The starting design is a 63-residue, three-helix minibinder set against TrbM, a protein from Burkholderiales.

Target sequence: MRFKGHLRFAITALFLAGSAGAFAQDKACLMEGSFSIAGQKTEIKDCLQNGGVPTAQFKETCTGLAQTAAAMGGPPAKVTYMGACPAQAQGSCEGFFGKPMTSYYYKREPQTLGQVKSSCIAQGGKWK

Starting design: SEAARQLEQAFKAVVLRVLGPDSGLSREEVERRFEIYKLAAVLLSPRLYRFVERHRREYEARQ

Predicted complex (target, then binder):
Amino acid sequence: MRFKGHLRFAITALFLAGSAGAFAQDKACLMEGSFSIAGQKTEIKDCLQNGGVPTAQFKETCTGLAQTAAAMGGPPAKVTYMGACPAQAQGSCEGFFGKPMTSYYYKREPQTLGQVKSSCIAQGGKWK
Amino acid sequence: SEAARQLEQAFKAVVLRVLGPDSGLSREEVERRFEIYKLAAVLLSPRLYRFVERHRREYEARQ
Repeated sequence: MRFKGHLRFAITALFLAGSAGAFAQDKACLMEGSFSIAGQKTEIKDCLQNGGVPTAQFKETCTGLAQTAAAMGGPPAKVTYMGACPAQAQGSCEGFFGKPMTSYYYKREPQTLGQVKSSCIAQGGKWK
Repeated sequence: SEAARQLEQAFKAVVLRVLGPDSGLSREEVERRFEIYKLAAVLLSPRLYRFVERHRREYEARQ
């Protein structure tokens, strides 16, 4: 007496909720804002990745940039700390001013992105 | 674009207020803000970096 085996493979994609204690939440800061300046609406979505700046100095950099955005007449930019900047950036600048940081851009118009690339290279960064 | 131009003008206005004689900020605070504005300018355009550098020199001349 033989039973026909049915091959049942169930690729159970085990989506573990990742590390519940992600202690690297301050290695990147995402800065998001929507500005209305003289009736012109502009959105920003930029991220800084820390590659070796002391944590306190990195946080001061992120808050200082967000406060600069607020001083320009918009609501304060939202700062979200995380372990790594989001994927699928439009481009990035690594090592500007020789600093161990990388900036990533997500909502830049093409002309503006070209200007940022020029700034990156002029200040010793690598553009990707 | 007009939006990019308005953003640049708003940034310049911030720099002039903070680096100006009437800010009331200590030299240490101005120096710290200068470093932030250099970073912000790189994230925006080479023109804004030169603007920040020029006004830092003018601030120093007034001290």

Helix 1 lies across the target's Ile37, Thr68, Ala71 and Met72. Helix 2 meets a largely hydrophobic surface that includes target Leu65, Phe96, Phe97 and Tyr105, and helix 3 reaches target Ser119 and Gln123. Every structure and every change in binding here is a computed prediction, with no measurement behind it. Each step edits the working design, meaning the best one so far.

## Step 1: Two aromatic rings

Problem: F11Y adds a hydroxyl to a ring lying against target Thr68 and Met72, while Y49F removes one beside target Phe97 and Gln123. What follows?

Solution: The pair is expected to hurt badly, and no reliable pose emerges. A hydroxyl may be costly to bury at position 11, but neither edit is tested alone.

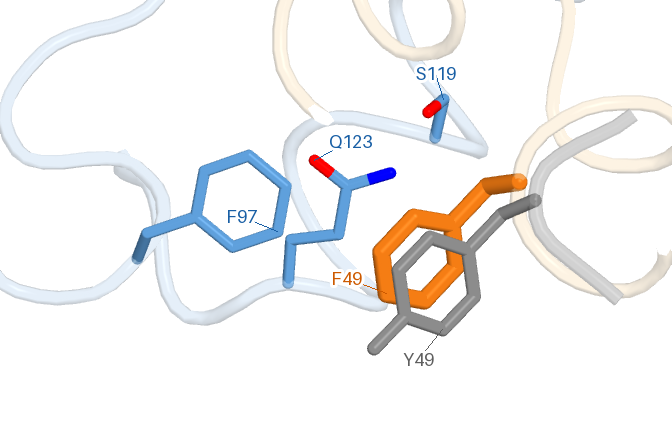
Y49F is shown near target Phe97, Ser119 and Gln123, with the old side chain gray, the new one orange and target residues blue. Dashes in these pictures mark polar contacts in a single prediction; the description keeps to bonds found in a majority of the models.

## Step 2: An amide at position 42

Problem: Binder Val42 rests on target Phe97. How does the polar edit V42N fare?

Solution: It is expected to hurt. Asn42 adds contacts with target Phe96 and Gln123 and hydrogen bonds to Ser119, but these perhaps fail to repay the cost of stripping water from an amide.

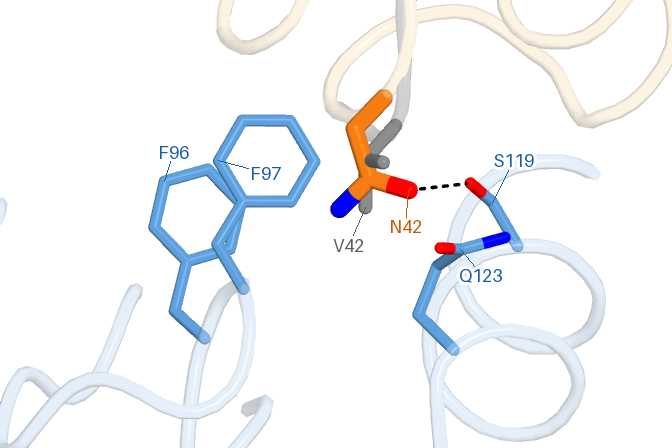
V42N is shown with target Phe96, Phe97, Ser119 and Gln123.

## Step 3: A ring at the rim

Problem: Binder Leu44 only grazes target Arg108, Gln115 and Val116. What does L44Y do?

Solution: The larger residue is expected to hurt. Tyr44 settles against target Arg108, a contact that does not explain the loss.

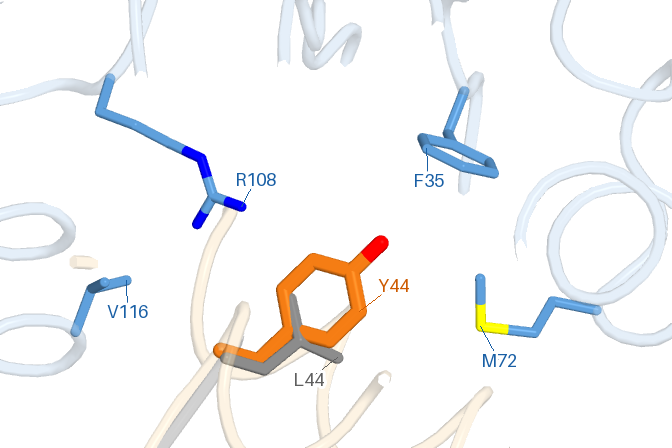
L44Y appears with target Phe35, Met72, Arg108 and Val116.

## Step 4: Arginine to valine

Problem: Binder Arg17 hydrogen-bonds to the backbone of target Ala71. What happens with R17V?

Solution: This edit is expected to hurt, and the binder's placement becomes uncertain. Valine's side chain cannot make that bond and is less suited to a helix, and either could contribute.

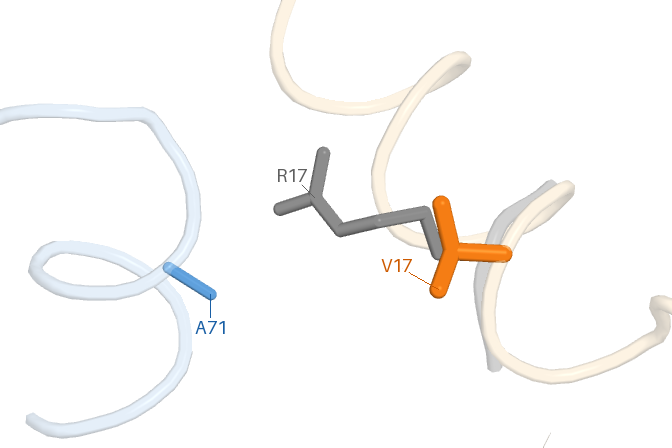
R17V is drawn beside target Ala71.

## Step 5: Glutamine to leucine

Problem: Binder Gln6 lies against target Ile37 and Ala38. Does the more hydrophobic Q6L matter?

Solution: Predicted binding is essentially unchanged, so Gln6 stays. Leu6 touches only target Ile37, which suggests there is little more surface to bury here.

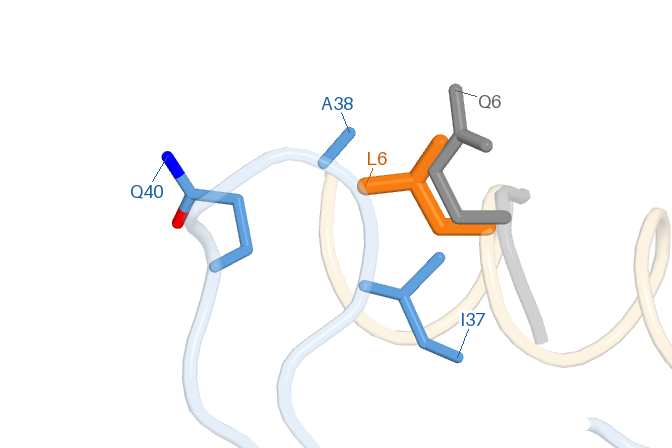
Q6L is shown with target Ile37, Ala38 and Gln40.

## Step 6: Moving a branch

Problem: Binder Leu39 contacts target Phe96, Phe97 and Lys99. What comes of L39I, which moves the side chain's branch nearer the backbone?

Solution: It is expected to help greatly, and it enters the working design. Ile39 keeps both target phenylalanines and reaches Leu65 in place of Lys99. Since size and hydrophobicity hardly change, a better fit in shape is the likely reason.

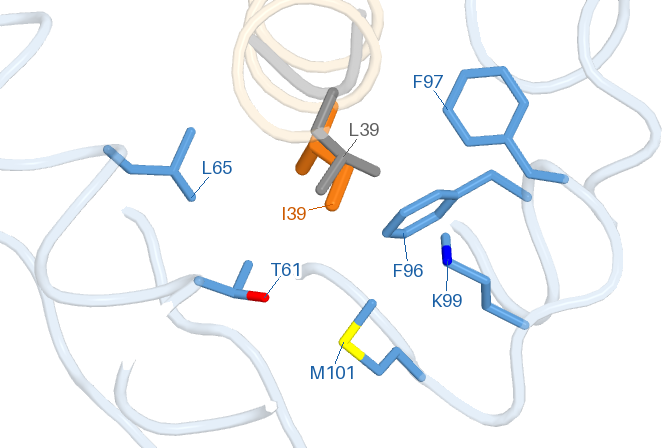
L39I is shown among target Leu65, Phe96, Phe97 and Lys99.

## Step 7: An amide beside Ile39

Problem: Binder Val42 now touches target Phe96, Phe97 and Gln123. What does V42N do in this setting?

Solution: This time it is expected to make little difference, and Val42 stays. Asn42 keeps target Phe97 and Gln123 but not Phe96, while helix 1 contacts shift. An edit's cost apparently depends on its neighbours.

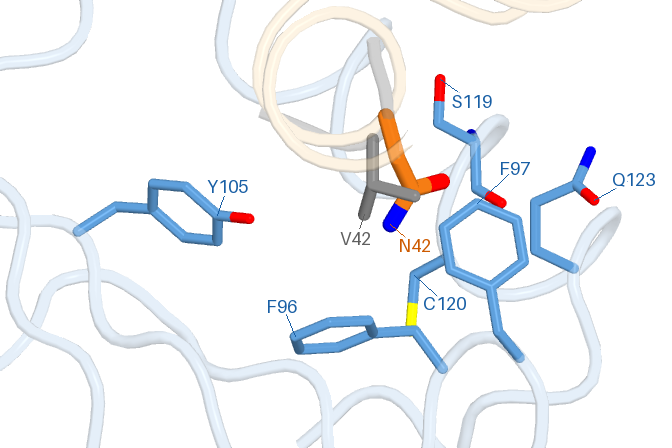
V42N appears with target Phe96, Phe97, Ser119 and Gln123.

## Step 8: Two peripheral positions

Problem: Binder Glu8 and Ser45 both brush target Gln115, and Ser45 also skims Ser119. How do E8R and S45Y fare together?

Solution: They are expected to hurt severely. Arg8 finds no steady partner, Tyr45 meets target Met72, and helix 2 contacts with target Phe96 and Leu65 are lost. The binder seems to shift, though either edit could be responsible.

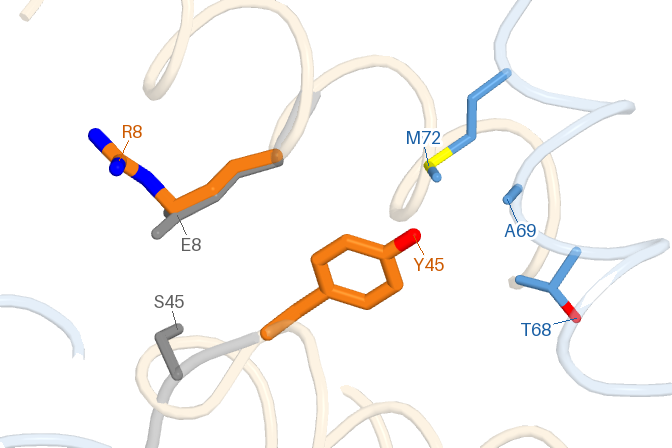
S45Y and E8R are shown with target Thr68, Ala69 and Met72, the old binder laid onto the new pose.

## Step 9: Charge and bulk

Problem: Binder Leu7 sits on target Phe35 and Met72, and binder Val42 on target Phe96, Phe97 and Gln123. What about L7R with V42L?

Solution: The combination is expected to hurt greatly, with no dependable pose to inspect. A charge on a hydrophobic patch and crowding at position 42 are both plausible causes.

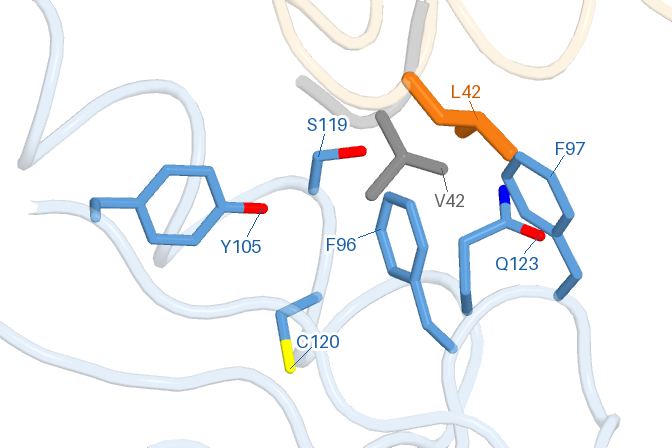
V42L is drawn near target Phe96, Phe97, Tyr105 and Gln123.

## Step 10: Phenylalanine to arginine

Problem: Binder Phe11 covers target Thr68 and Met72. What does F11R do alone?

Solution: This single edit is expected to hurt badly. The binder can no longer be placed with confidence, probably because this patch needs a nonpolar partner, which would also fit step 1.

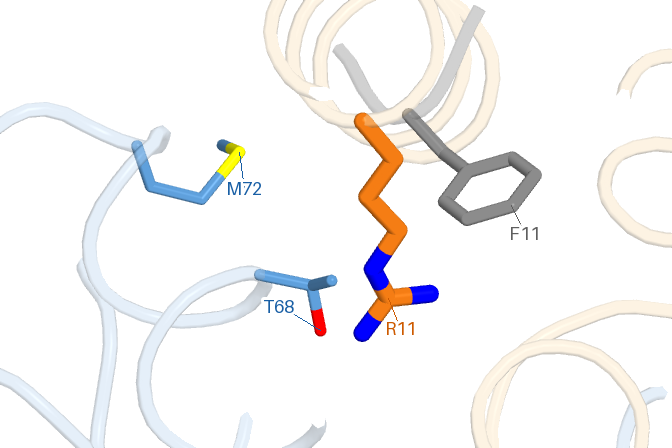
F11R is shown with target Thr68 and Met72.

## Step 11: Three light contacts

Problem: Binder Glu8 grazes target Gln115, binder Ala41 grazes Ser119, and binder Leu44 grazes Gln115 and Val116. What follows from E8V, A41Q and L44V?

Solution: Together they are expected to hurt a great deal. None gains a firm contact, although salt bridges to target Glu60 and Lys99 form elsewhere. The contacts explain little here, but the valines may weaken their helices.

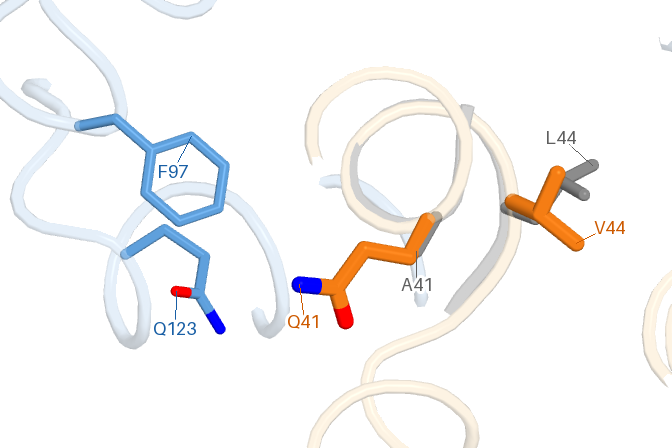
A41Q and L44V appear with target Phe97 and Gln123.

## Step 12: Methionine and serine

Problem: Binder Gln6 touches target Ile37, and binder Tyr49 leans on target Phe97 and Gln123. How do Q6M and Y49S fare?

Solution: They are expected to leave binding about level, and neither is kept. Met6 adds target Ala38, while Ser49 scarcely reaches the target. Either the ring is dispensable or gains elsewhere offset its loss.

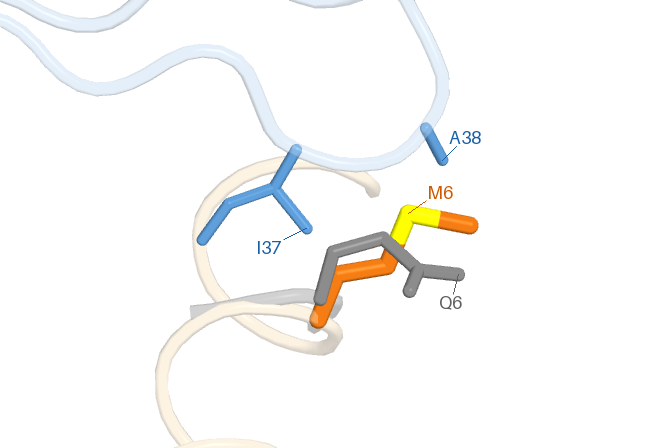
Q6M is drawn beside target Ile37 and Ala38.

## Step 13: Two small side chains

Problem: Binder Val14 nestles against target Ala71 and Met72, and binder Ala40 just reaches target Leu65. What do V14R and A40S bring?

Solution: These edits are expected to hurt severely, and no trustworthy pose remains. A long, charged arginine probably suits valine's nonpolar site poorly, though the serine may share the blame.

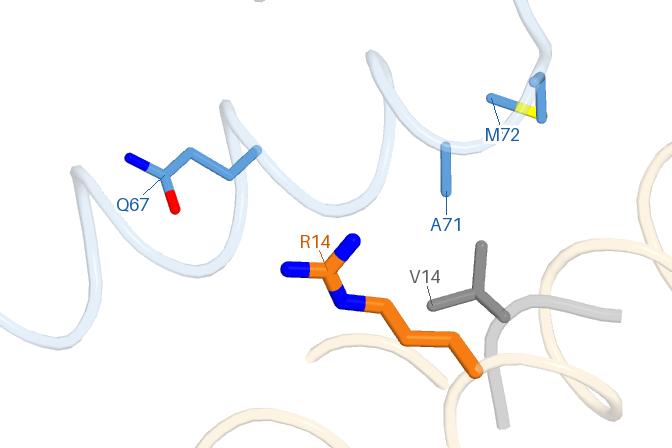
V14R is shown with target Gln67, Ala71 and Met72.

## Step 14: Two leucines

Problem: Binder Leu7 contacts target Phe35 and Met72. Binder Leu43 contacts target Leu65 and Tyr105, with a backbone hydrogen bond to Arg108. What happens with L7K and L43I?

Solution: The pair is expected to hurt greatly. Lys7 remains among hydrophobic residues, and Ile43 loses target Tyr105. Both the partly buried charge and the lost aromatic contact could be costly.

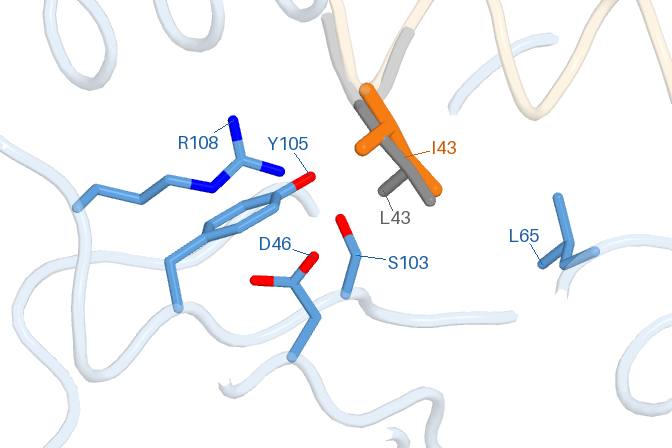
L43I appears with target Asp46, Leu65, Tyr105 and Arg108.

## Step 15: A flexible chain and a charge reversal

Problem: L43M replaces that same leucine beside target Leu65 and Tyr105, while E53K alters a binder residue with no steady target contact. What is the result?

Solution: The edits are expected to help, and both join the working design. Met43 keeps target Tyr105 and the Arg108 bond, trading Leu65 for target Asp46 and Leu48. Methionine's flexible reach may be the reason, but Lys53, though still out of contact, could act through charge.

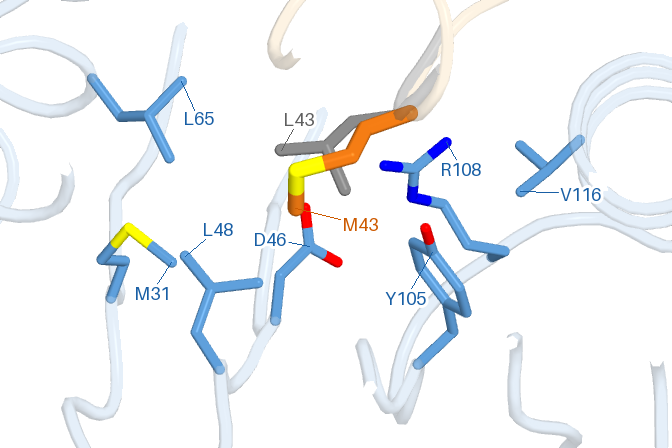
L43M is shown among target Asp46, Leu48, Leu65, Tyr105 and Arg108.

## Step 16: Redistributing polarity

Problem: Binder Leu7 now touches target Met72, binder Glu31 has no steady partner, and binder Val42 meets target Phe96, Phe97, Ser119 and Gln123. How do L7S, E31L and V42N fare?

Solution: The trio is expected to hurt badly. Ser7 hardly reaches target Met72, Leu31 stays out of contact, and Asn42 keeps only target Phe97 and a hydrogen bond to Gln123. Lost hydrophobic packing on both helices is a likely cause.

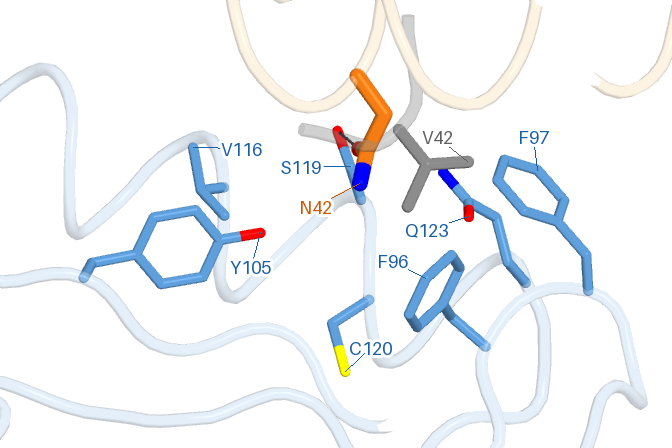
V42N is drawn with target Phe96, Phe97, Ser119 and Gln123.

## Step 17: One edit per helix

Problem: Binder Ala4 lightly brushes target Thr112, while binder Arg33 and Leu48 make no lasting target contact. What do A4I, R33Q and L48A do?

Solution: They are expected to help, and all are kept. Ile4 lies against target Thr112 and Gln115, while Gln33 and Ala48 stay off the interface. Binder Arg32 and Glu35 gain salt bridges to target Glu60 and Lys99, though some other contacts lapse. The isoleucine's added packing is a plausible explanation, but its share is not isolated.

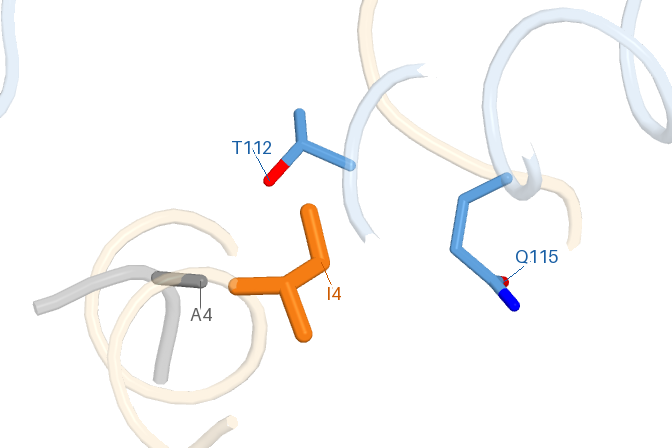
A4I is shown with target Thr112 and Gln115.

## What TrbM wants from a binder

The best design overall carries A4I, R33Q, L39I, L43M, L48A and E53K. It has a confidently modelled interface and is predicted to bind far better than the starting design.

Final design: SEAIRQLEQAFKAVVLRVLGPDSGLSREEVERQFEIYKIAAVMLSPRAYRFVKRHRREYEARQ

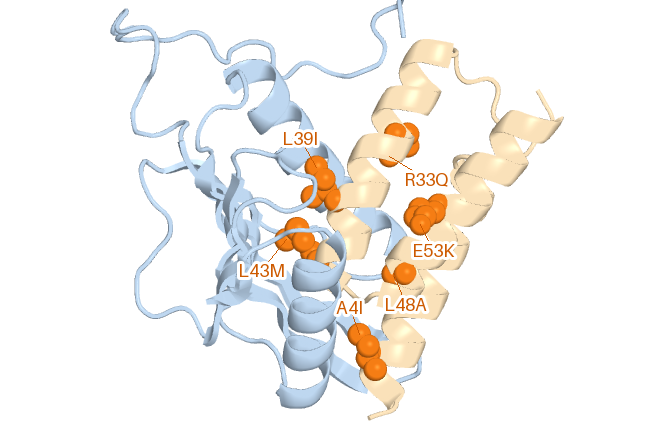
The final complex has the target in pale blue and the binder in pale orange, with side chains that differ from the start as orange spheres.

On helix 2, the predictions favor hydrophobic side chains of particular shapes. The clearest case is binder Ile39, against target Leu65 and Phe96. Binder Met43, reaching target Leu48 and Tyr105, is favored too, though only tested alongside E53K. Valine remains the choice at position 42, beside target Phe96 and Phe97, where asparagine is neutral at best.

On helix 1, they favor a nonpolar face of Leu7, Phe11 and Val14 over target Ile37, Thr68, Ala71 and Met72, possibly extended by binder Ile4 toward target Thr112. Arginine is preferred to valine at position 17, while position 6 appears tolerant.

The predictions argue against charged or polar residues on that nonpolar face, most directly at position 11, and against tyrosine at position 44. They favor a close hydrophobic fit, and an extra hydrogen bond or salt bridge is no assurance of better predicted binding.